# Designing a minibinder for an unannotated Actinomycetes protein

The target is an unannotated protein from an Actinomycetes bacterium, possibly just one domain of it.

Target sequence: MLNGGIELAIRLLSFPSPVIIACPGHAIAMGVFLLQSCDYRIGVAGNYKYLANEVAIGMTMPHSTIEILRQRITPAALSRAVLLAETFTPENGVETGFVDRVVTTEAELMPVALEFAKSSSALNAAAHSASKNRLRGDVLAAIRAGLTKDIQDWKKLFLTS

Starting binder: EFEVEFEGDGRLLDDDEDGGRTLYVLILSTTLDGKTKVRIIRVAFRRDRDRDRDDRDRRRRDRELERSLRELRDLIRRFNRAMQQ

Computed backbone of the complex, before any changes:
Amino acid sequence: MLNGGIELAIRLLSFPSPVIIACPGHAIAMGVFLLQSCDYRIGVAGNYKYLANEVAIGMTMPHSTIEILRQRITPAALSRAVLLAETFTPENGVETGFVDRVVTTEAELMPVALEFAKSSSALNAAAHSASKNRLRGDVLAAIRAGLTKDIQDWKKLFLTS
Amino acid sequence: EFEVEFEGDGRLLDDDEDGGRTLYVLILSTTLDGKTKVRIIRVAFRRDRDRDRDDRDRRRRDRELERSLRELRDLIRRFNRAMQQ
């Protein structure tokens, strides 16, 4: 459910080791928020969608998901993603901040991900973890505060249905 | 140089706790209707033996990482189950 997905996102954002995510296709709804919760994000060229579709299906964007997007995508992309449910793609995904890299073919995805994981393993583990905590401390606080509000909002919807 | 371990659901086959550093690769699958599945692959990299030092701080960090991994795997399992419903 959405609450469980946000808890997973929080754990990924605070994970004490580098987290690489390979996205061979679409990232939609919770998928796009989990994509934004990792340290290095690799997509594949093709007709794939990076999309937060809440507004398009008549739902208000949860506070928590806005904060997850905010910390990784550009301000202009954030506005269009949240307010207009704009579809982003691998073609514009690096420029907008949805991914860090796009490989040409699916066959290249795992080799590139493993190569990056290997180079990341050379980083000092304590320095990586401490730097991540400094980088994301305020981000995680905003996501958790947002989730608290989201849970209250969802309870109100249930009670007033 | 480095060793990649796999399990059937994308998890590593054996725990190489003493042999190196561990990193994690996630694989994200999303259908057009927005159903999302996450797999996690643990990748173990062997360290240079000459640099393998008995360090109390390193061992504490390794144990903390193992706990964090178990918690992450549990969250991933619960998330994937919820998305099937």

All structures and binding effects here are computed predictions, not experimental findings.

## Round 1

Problem: In the binder's second helix, Ile76 touches target Leu8, and Phe79 rests against target Gly5, Leu8, Met30 and Leu34. What follows from changing Ile76 to Met and Phe79 to Tyr?

Solution: The pair is predicted to be harmful, so the starting design remains the current lead. Met76 still reaches Leu8, but Tyr79 trades the old contacts for target Met1 and Gly4. Its hydroxyl may suit the nonpolar patch poorly, though the flexible methionine could also contribute.

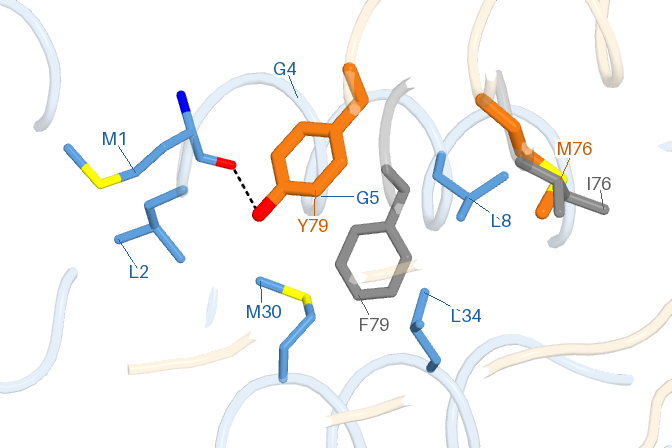
Phe79 to Tyr and Ile76 to Met near target Met1, Gly4, Leu8, Met30 and Leu34, with old side chains gray, new ones orange and target residues blue. Here and below, any dashes link polar atoms that lie close in one sampled model; the description keeps to bonds found in a majority of the models.

## Round 2

Problem: On the same helix, Leu65 lies against target Phe15, and Glu71 forms a salt bridge with target Arg11. How does the binder fare with Leu65 to Ile and Glu71 to Arg?

Solution: These substitutions are expected to hurt. Ile65 touches target Pro16 instead of Phe15, while Arg71 puts a positive charge beside Arg11. Replacing attraction with repulsion is a plausible cause, although the two effects cannot be separated.

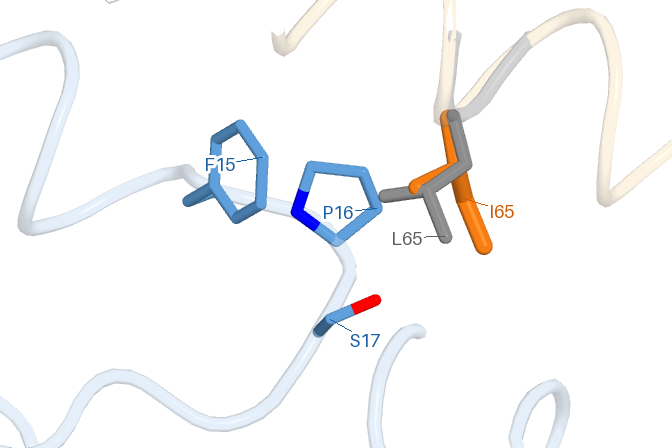
Leu65 to Ile beside target Phe15, Pro16 and Ser17.

## Round 3

Problem: Thr30, in the binder's first strand, hydrogen-bonds to the backbone of target His26 and nestles against that loop from His26 to Ile28. Binder Ser68 touches target Phe15 and Pro16. What do Thr30 to His and Ser68 to Ile do?

Solution: Together they are predicted to be very harmful. Ile68 keeps the serine's neighbors, but His30 loses the hydrogen bond and the Ala27 contact. Binder Thr36 also loses its bond to the backbone of target Gly31. The loop may need a small hydroxyl-bearing partner that a ring cannot replace.

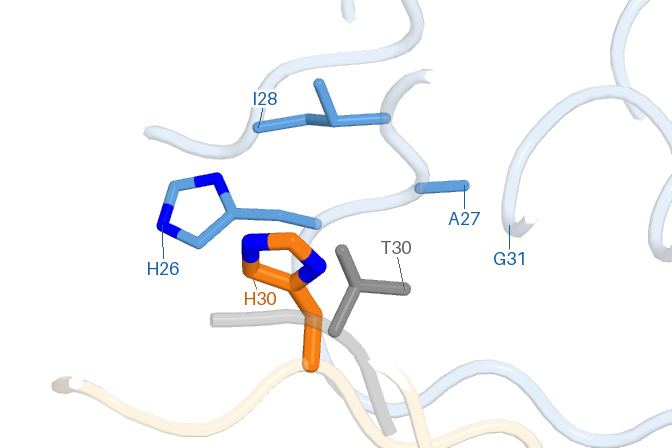
Thr30 to His near target His26, Ala27, Ile28 and Gly31.

## Round 4

Problem: Binder Leu75 covers target Leu8 and Arg11, one helical turn from Phe79 and its nonpolar patch. What is the effect of Leu75 to Ala with Phe79 to Ile?

Solution: The change is expected to hurt badly. Ala75 only grazes Arg11, and Ile79 reaches just Gly4 and Leu8 on the target. Binder Leu72 loses touch with target Arg11 and Leu12. Shrinking both side chains probably loosens the helix packing, despite a new salt bridge between binder Arg78 and target Glu7.

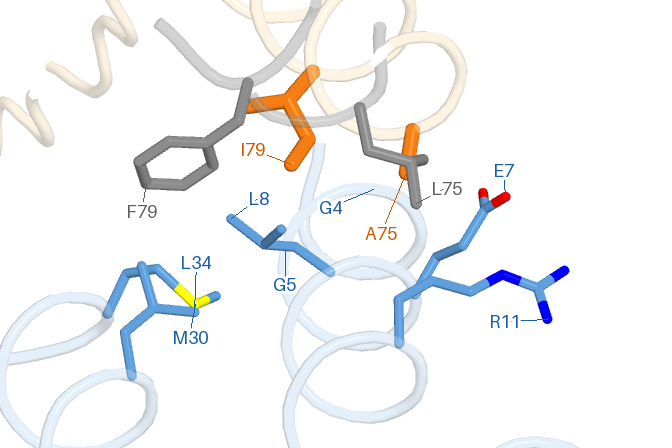
Phe79 to Ile and Leu75 to Ala near target Leu8, Arg11, Met30 and Leu34.

## Round 5

Problem: Binder Thr30 bonds to the target's His26 loop, and Leu75 sits on target Leu8 and Arg11. What happens with Thr30 to Tyr and Leu75 to Tyr?

Solution: This combination is predicted to be severely harmful. The binder has no reliable modelled placement, so new contacts cannot be described. The bulky rings may not fit, but either substitution could be responsible.

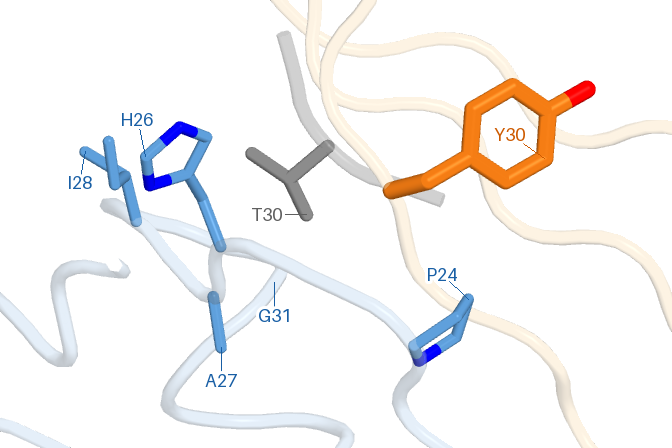
Thr30 to Tyr, with the variant laid onto the earlier design's pose, near target Pro24, His26, Ala27 and Ile28.

## Round 6

Problem: Phe2, in a loop at the binder's start, touches target Lys118, and Ile27 in the first strand touches target Met110. Where do Phe2 to Tyr and Ile27 to Val leave the design?

Solution: The pair is predicted to be harmless but brings no gain, and the current lead stays. Val27 still meets Met110, while Tyr2 has no lasting target contact. The Lys118 contact appears dispensable, and a smaller branched side chain seems adequate at position 27.

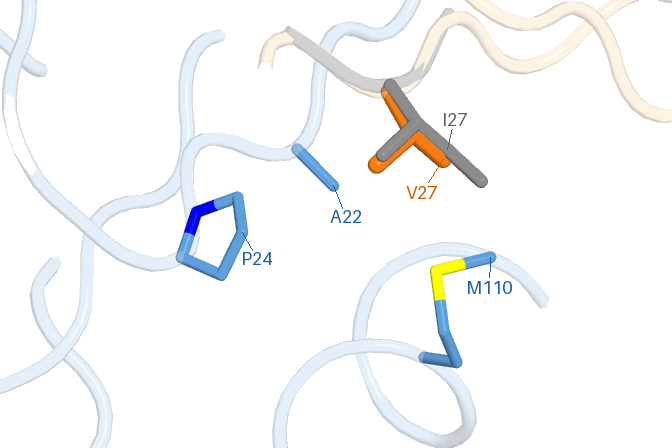
Ile27 to Val near target Ala22, Pro24 and Met110.

## Round 7

Problem: Binder Thr30 offers a hydroxyl to the target's His26 backbone, and Leu75 offers a nonpolar surface to target Leu8 and Arg11. What comes of Thr30 to Val and Leu75 to Arg?

Solution: They are expected to hurt. The binder shifts, leaving Val30 only brushing target Ile21, Ala22 and Pro24. Arg75 touches target Glu7 and Leu8 but brings a like charge close to Arg11. Valine resembles threonine without its hydroxyl, so the missing hydrogen bond may matter, as may the repulsion.

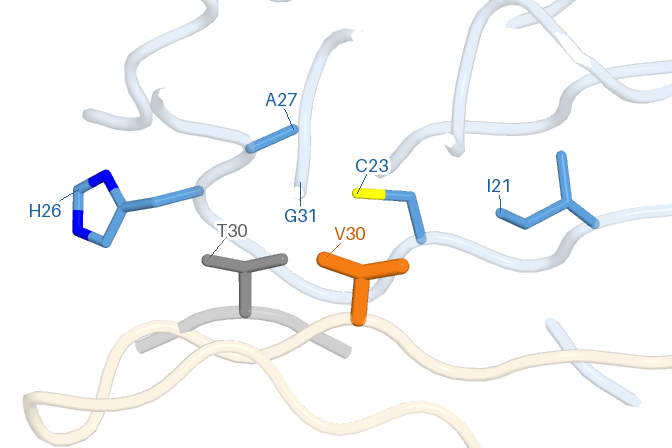
Thr30 to Val, with the old binder laid onto the new pose, near target Ile21, Cys23, His26 and Ala27.

## Round 8

Problem: In the binder's first strand, Leu23 touches target Pro18, Ala117, Ser120 and Ser121. Val25 only skims target Ile20, Met110, Ala113, Leu114 and Ala117. What do Leu23 to Ile and Val25 to Ile bring?

Solution: The pair is predicted to be helpful, and this variant becomes the current lead. Ile23 keeps the same partners, while Ile25 settles against Ile20, Met110, Ala113 and Leu114. Its extra carbon plausibly fills nonpolar space between the target's strand and helix. Isoleucine also favors strands, so position 23 may share the credit.

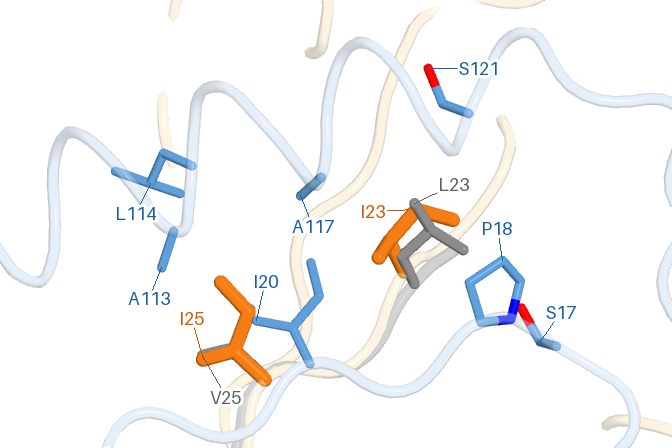
Leu23 to Ile and Val25 to Ile among target Pro18, Ile20, Ala113, Leu114, Ala117 and Ser121.

## Round 9

Problem: Binder Ile27 touches target Met110, and Phe79 spans target Gly5, Leu8, Met30 and Leu34. How does the current lead respond to Ile27 to Met and Phe79 to Asn?

Solution: A strongly harmful effect is predicted. Met27 adds contacts with target Ala22 and Pro24, but Asn79 retains only Leu8. A small polar amide probably leaves the greasy patch uncovered. As in rounds 1 and 4, a setback accompanies the loss of contact between position 79 and Met30 and Leu34.

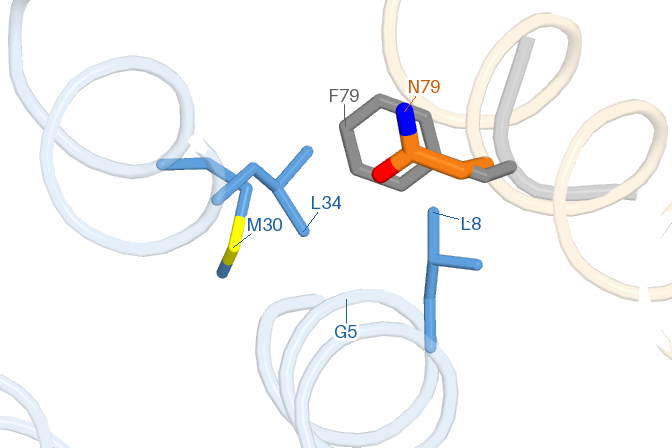
Phe79 to Asn near target Gly5, Leu8, Met30 and Leu34.

## Round 10

Problem: In the binder's first strand, Thr22 hydrogen-bonds through its backbone to target Ser17, and Ser29 has no persistent target contact. What results from Thr22 to Phe and Ser29 to Arg?

Solution: These substitutions are expected to help, and both join the two isoleucines in the current lead. Phe22 simply keeps the backbone bond. Arg29 lies against target Pro24 and forms a salt bridge with target Glu106, while binder Leu28 gains contacts with target Leu34 and Leu35. The new charge pair is the most visible explanation, though it is not tested alone.

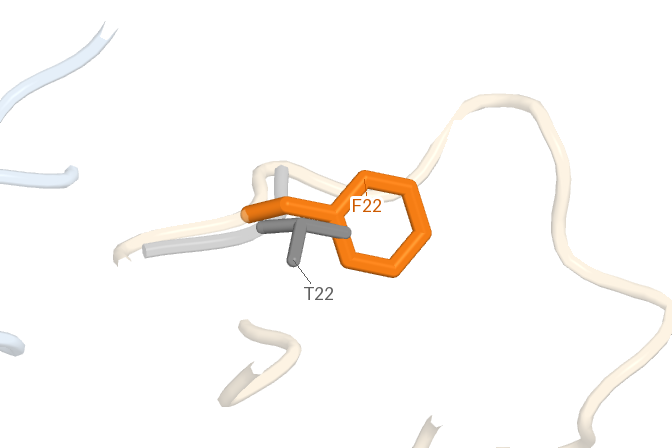
Thr22 to Phe, with no target residue close enough to be drawn.

## Round 11

Problem: Val43, in the binder's second strand, touches target Leu114, while Gln84 near the binder's end has no regular partner on the target. Do Val43 to Ile and Gln84 to Glu make a difference?

Solution: They are predicted to be harmless, with no real advantage, and neither is kept. Ile43 still touches Leu114, and Glu84 finds no partner. The extra carbon apparently has little more to reach here.

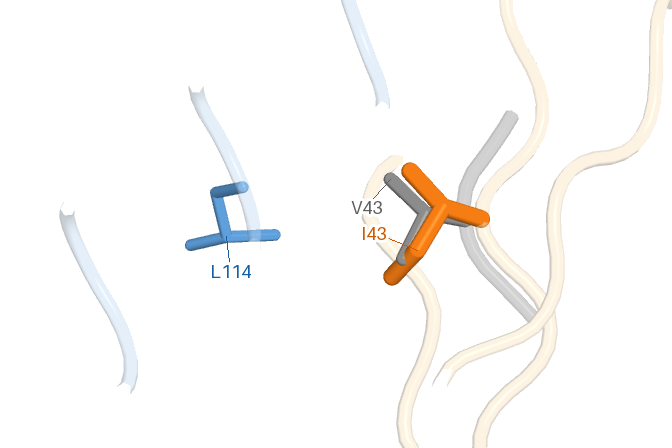
Val43 to Ile beside target Leu114.

## Round 12

Problem: Asp50, in the binder's first helix, makes no sustained target contact, whereas Ile76 touches target Leu8. What is the result of Asp50 to Glu and Ile76 to Val?

Solution: The pair is expected to hurt. Glu50 remains unengaged and Val76 still touches Leu8, so the contacts do not explain the result. Valine's smaller size or weaker preference for helices could play a part.

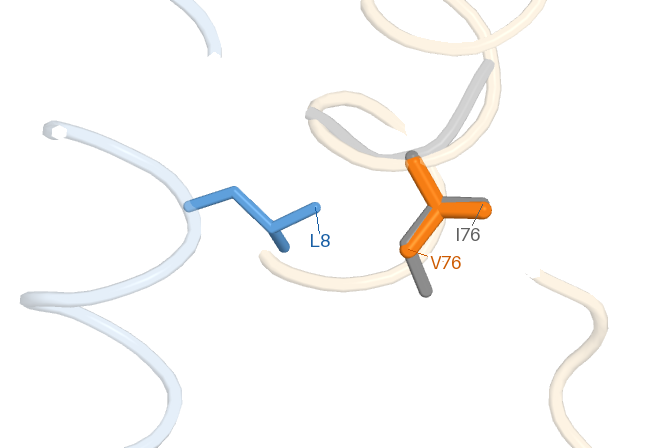
Ile76 to Val beside target Leu8.

## Round 13

Problem: Gly10 sits in a binder loop with no stable target contact, and Ile76 meets target Leu8. What about Gly10 to Asp with Ile76 to Val?

Solution: The predicted effect is harmful. Asp10 gains no target partner, and Val76 keeps Leu8. Losing glycine could strain the loop, but the valine shared with round 12 is also a suspect.

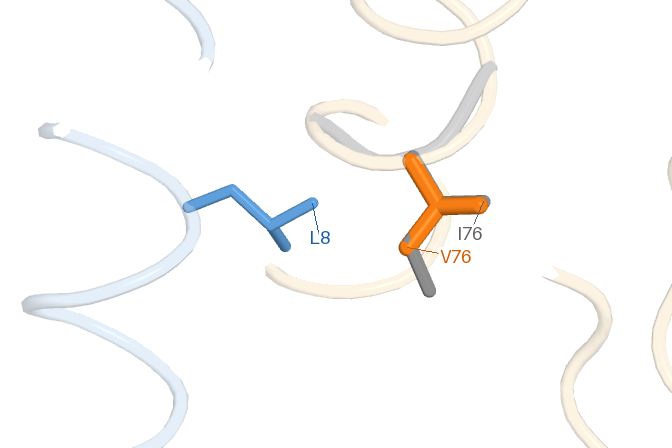
Ile76 to Val next to target Leu8.

## Round 14

Problem: In the current lead, Phe2 no longer holds a target contact, while Ile76 rests on target Leu8. How do Phe2 to Tyr and Ile76 to Val fare together?

Solution: This pairing too is expected to hurt, with contact partners unchanged. Tyr2 is tolerated in round 6, and Val76 appears in three setbacks with different companions, making valine the likely cause. Since the variant with Met76 also falls short, isoleucine's particular size and shape may matter.

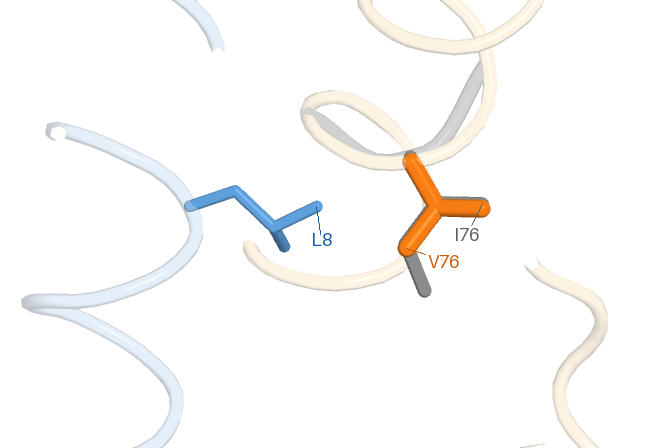
Ile76 to Val, shown with target Leu8.

## Round 15

Problem: Binder Val43 touches target Leu114, and Ser68 sits against target Phe15 and Pro16. What happens with Val43 to Ile and Ser68 to Asp?

Solution: The substitutions are predicted to be harmful. Ile43 keeps Leu114, and Asp68 keeps its neighbors while adding a salt bridge to target Arg11. Binder Arg21 loses its hydrogen bond to the backbone of target Ser121. Because Ile43 is tolerated in round 11, Asp68 is the likelier cause. Placing a charge against nonpolar rings may cost more than the bridge returns.

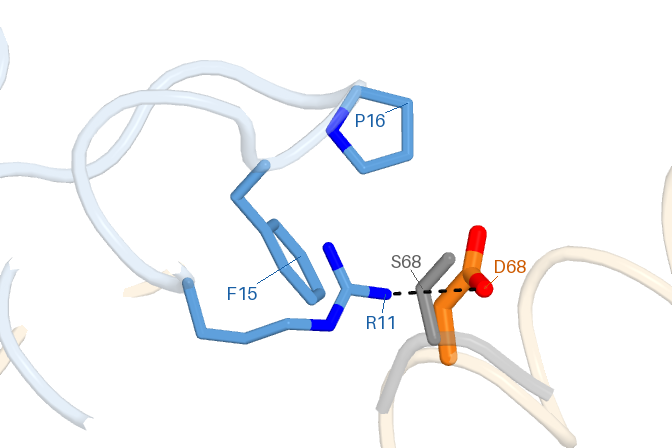
Ser68 to Asp near target Arg11, Phe15 and Pro16.

## What this target wants from a binder

The best design comes from round 10 and carries Thr22 to Phe, Leu23 to Ile, Val25 to Ile and Ser29 to Arg. It is predicted to improve on the start, and its interface is modelled with confidence.

Best design: EFEVEFEGDGRLLDDDEDGGRFIYILILRTTLDGKTKVRIIRVAFRRDRDRDRDDRDRRRRDRELERSLRELRDLIRRFNRAMQQ

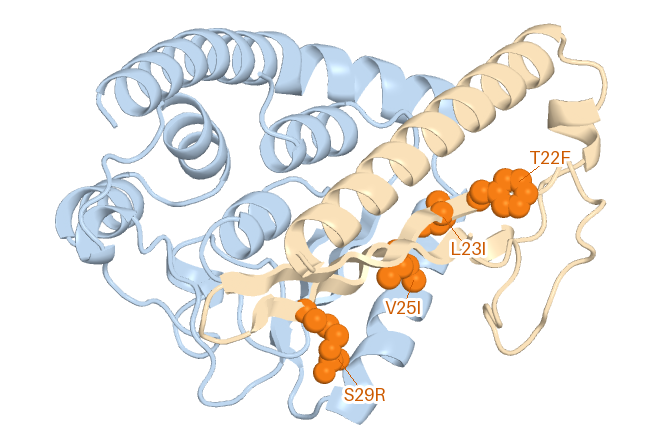
The whole final complex, with the target pale blue, the binder pale orange and side chains that differ from the start as orange spheres.

The predictions favor a binder strand that pairs with the target's backbone, through Tyr24, Leu26 and Leu28 opposite target Pro18, Ile20 and Ala22. Along that strand, they favor branched nonpolar side chains at 23, 25 and 27 facing the target helix from Met110 to Ser121. Polar partners complete the fit, with Arg29 reaching target Glu106 and the small hydroxyl-bearing Thr30 bonding to the target's His26 backbone.

On the binder's second helix, the predictions favor Leu75 and Ile76 against target Leu8, Phe79 over target Met30 and Leu34, acidic Glu71 opposite target Arg11, and a small, neutral Ser68. Binder positions 2, 43 and 84 appear tolerant of conservative changes.

Although substitutions come in pairs and individual blame is inferred, the predictions argue against replacing Thr30, shrinking the helix's nonpolar side chains, adding polarity at 79 or placing positive charge near target Arg11. An added salt bridge alone does not guarantee better predicted binding.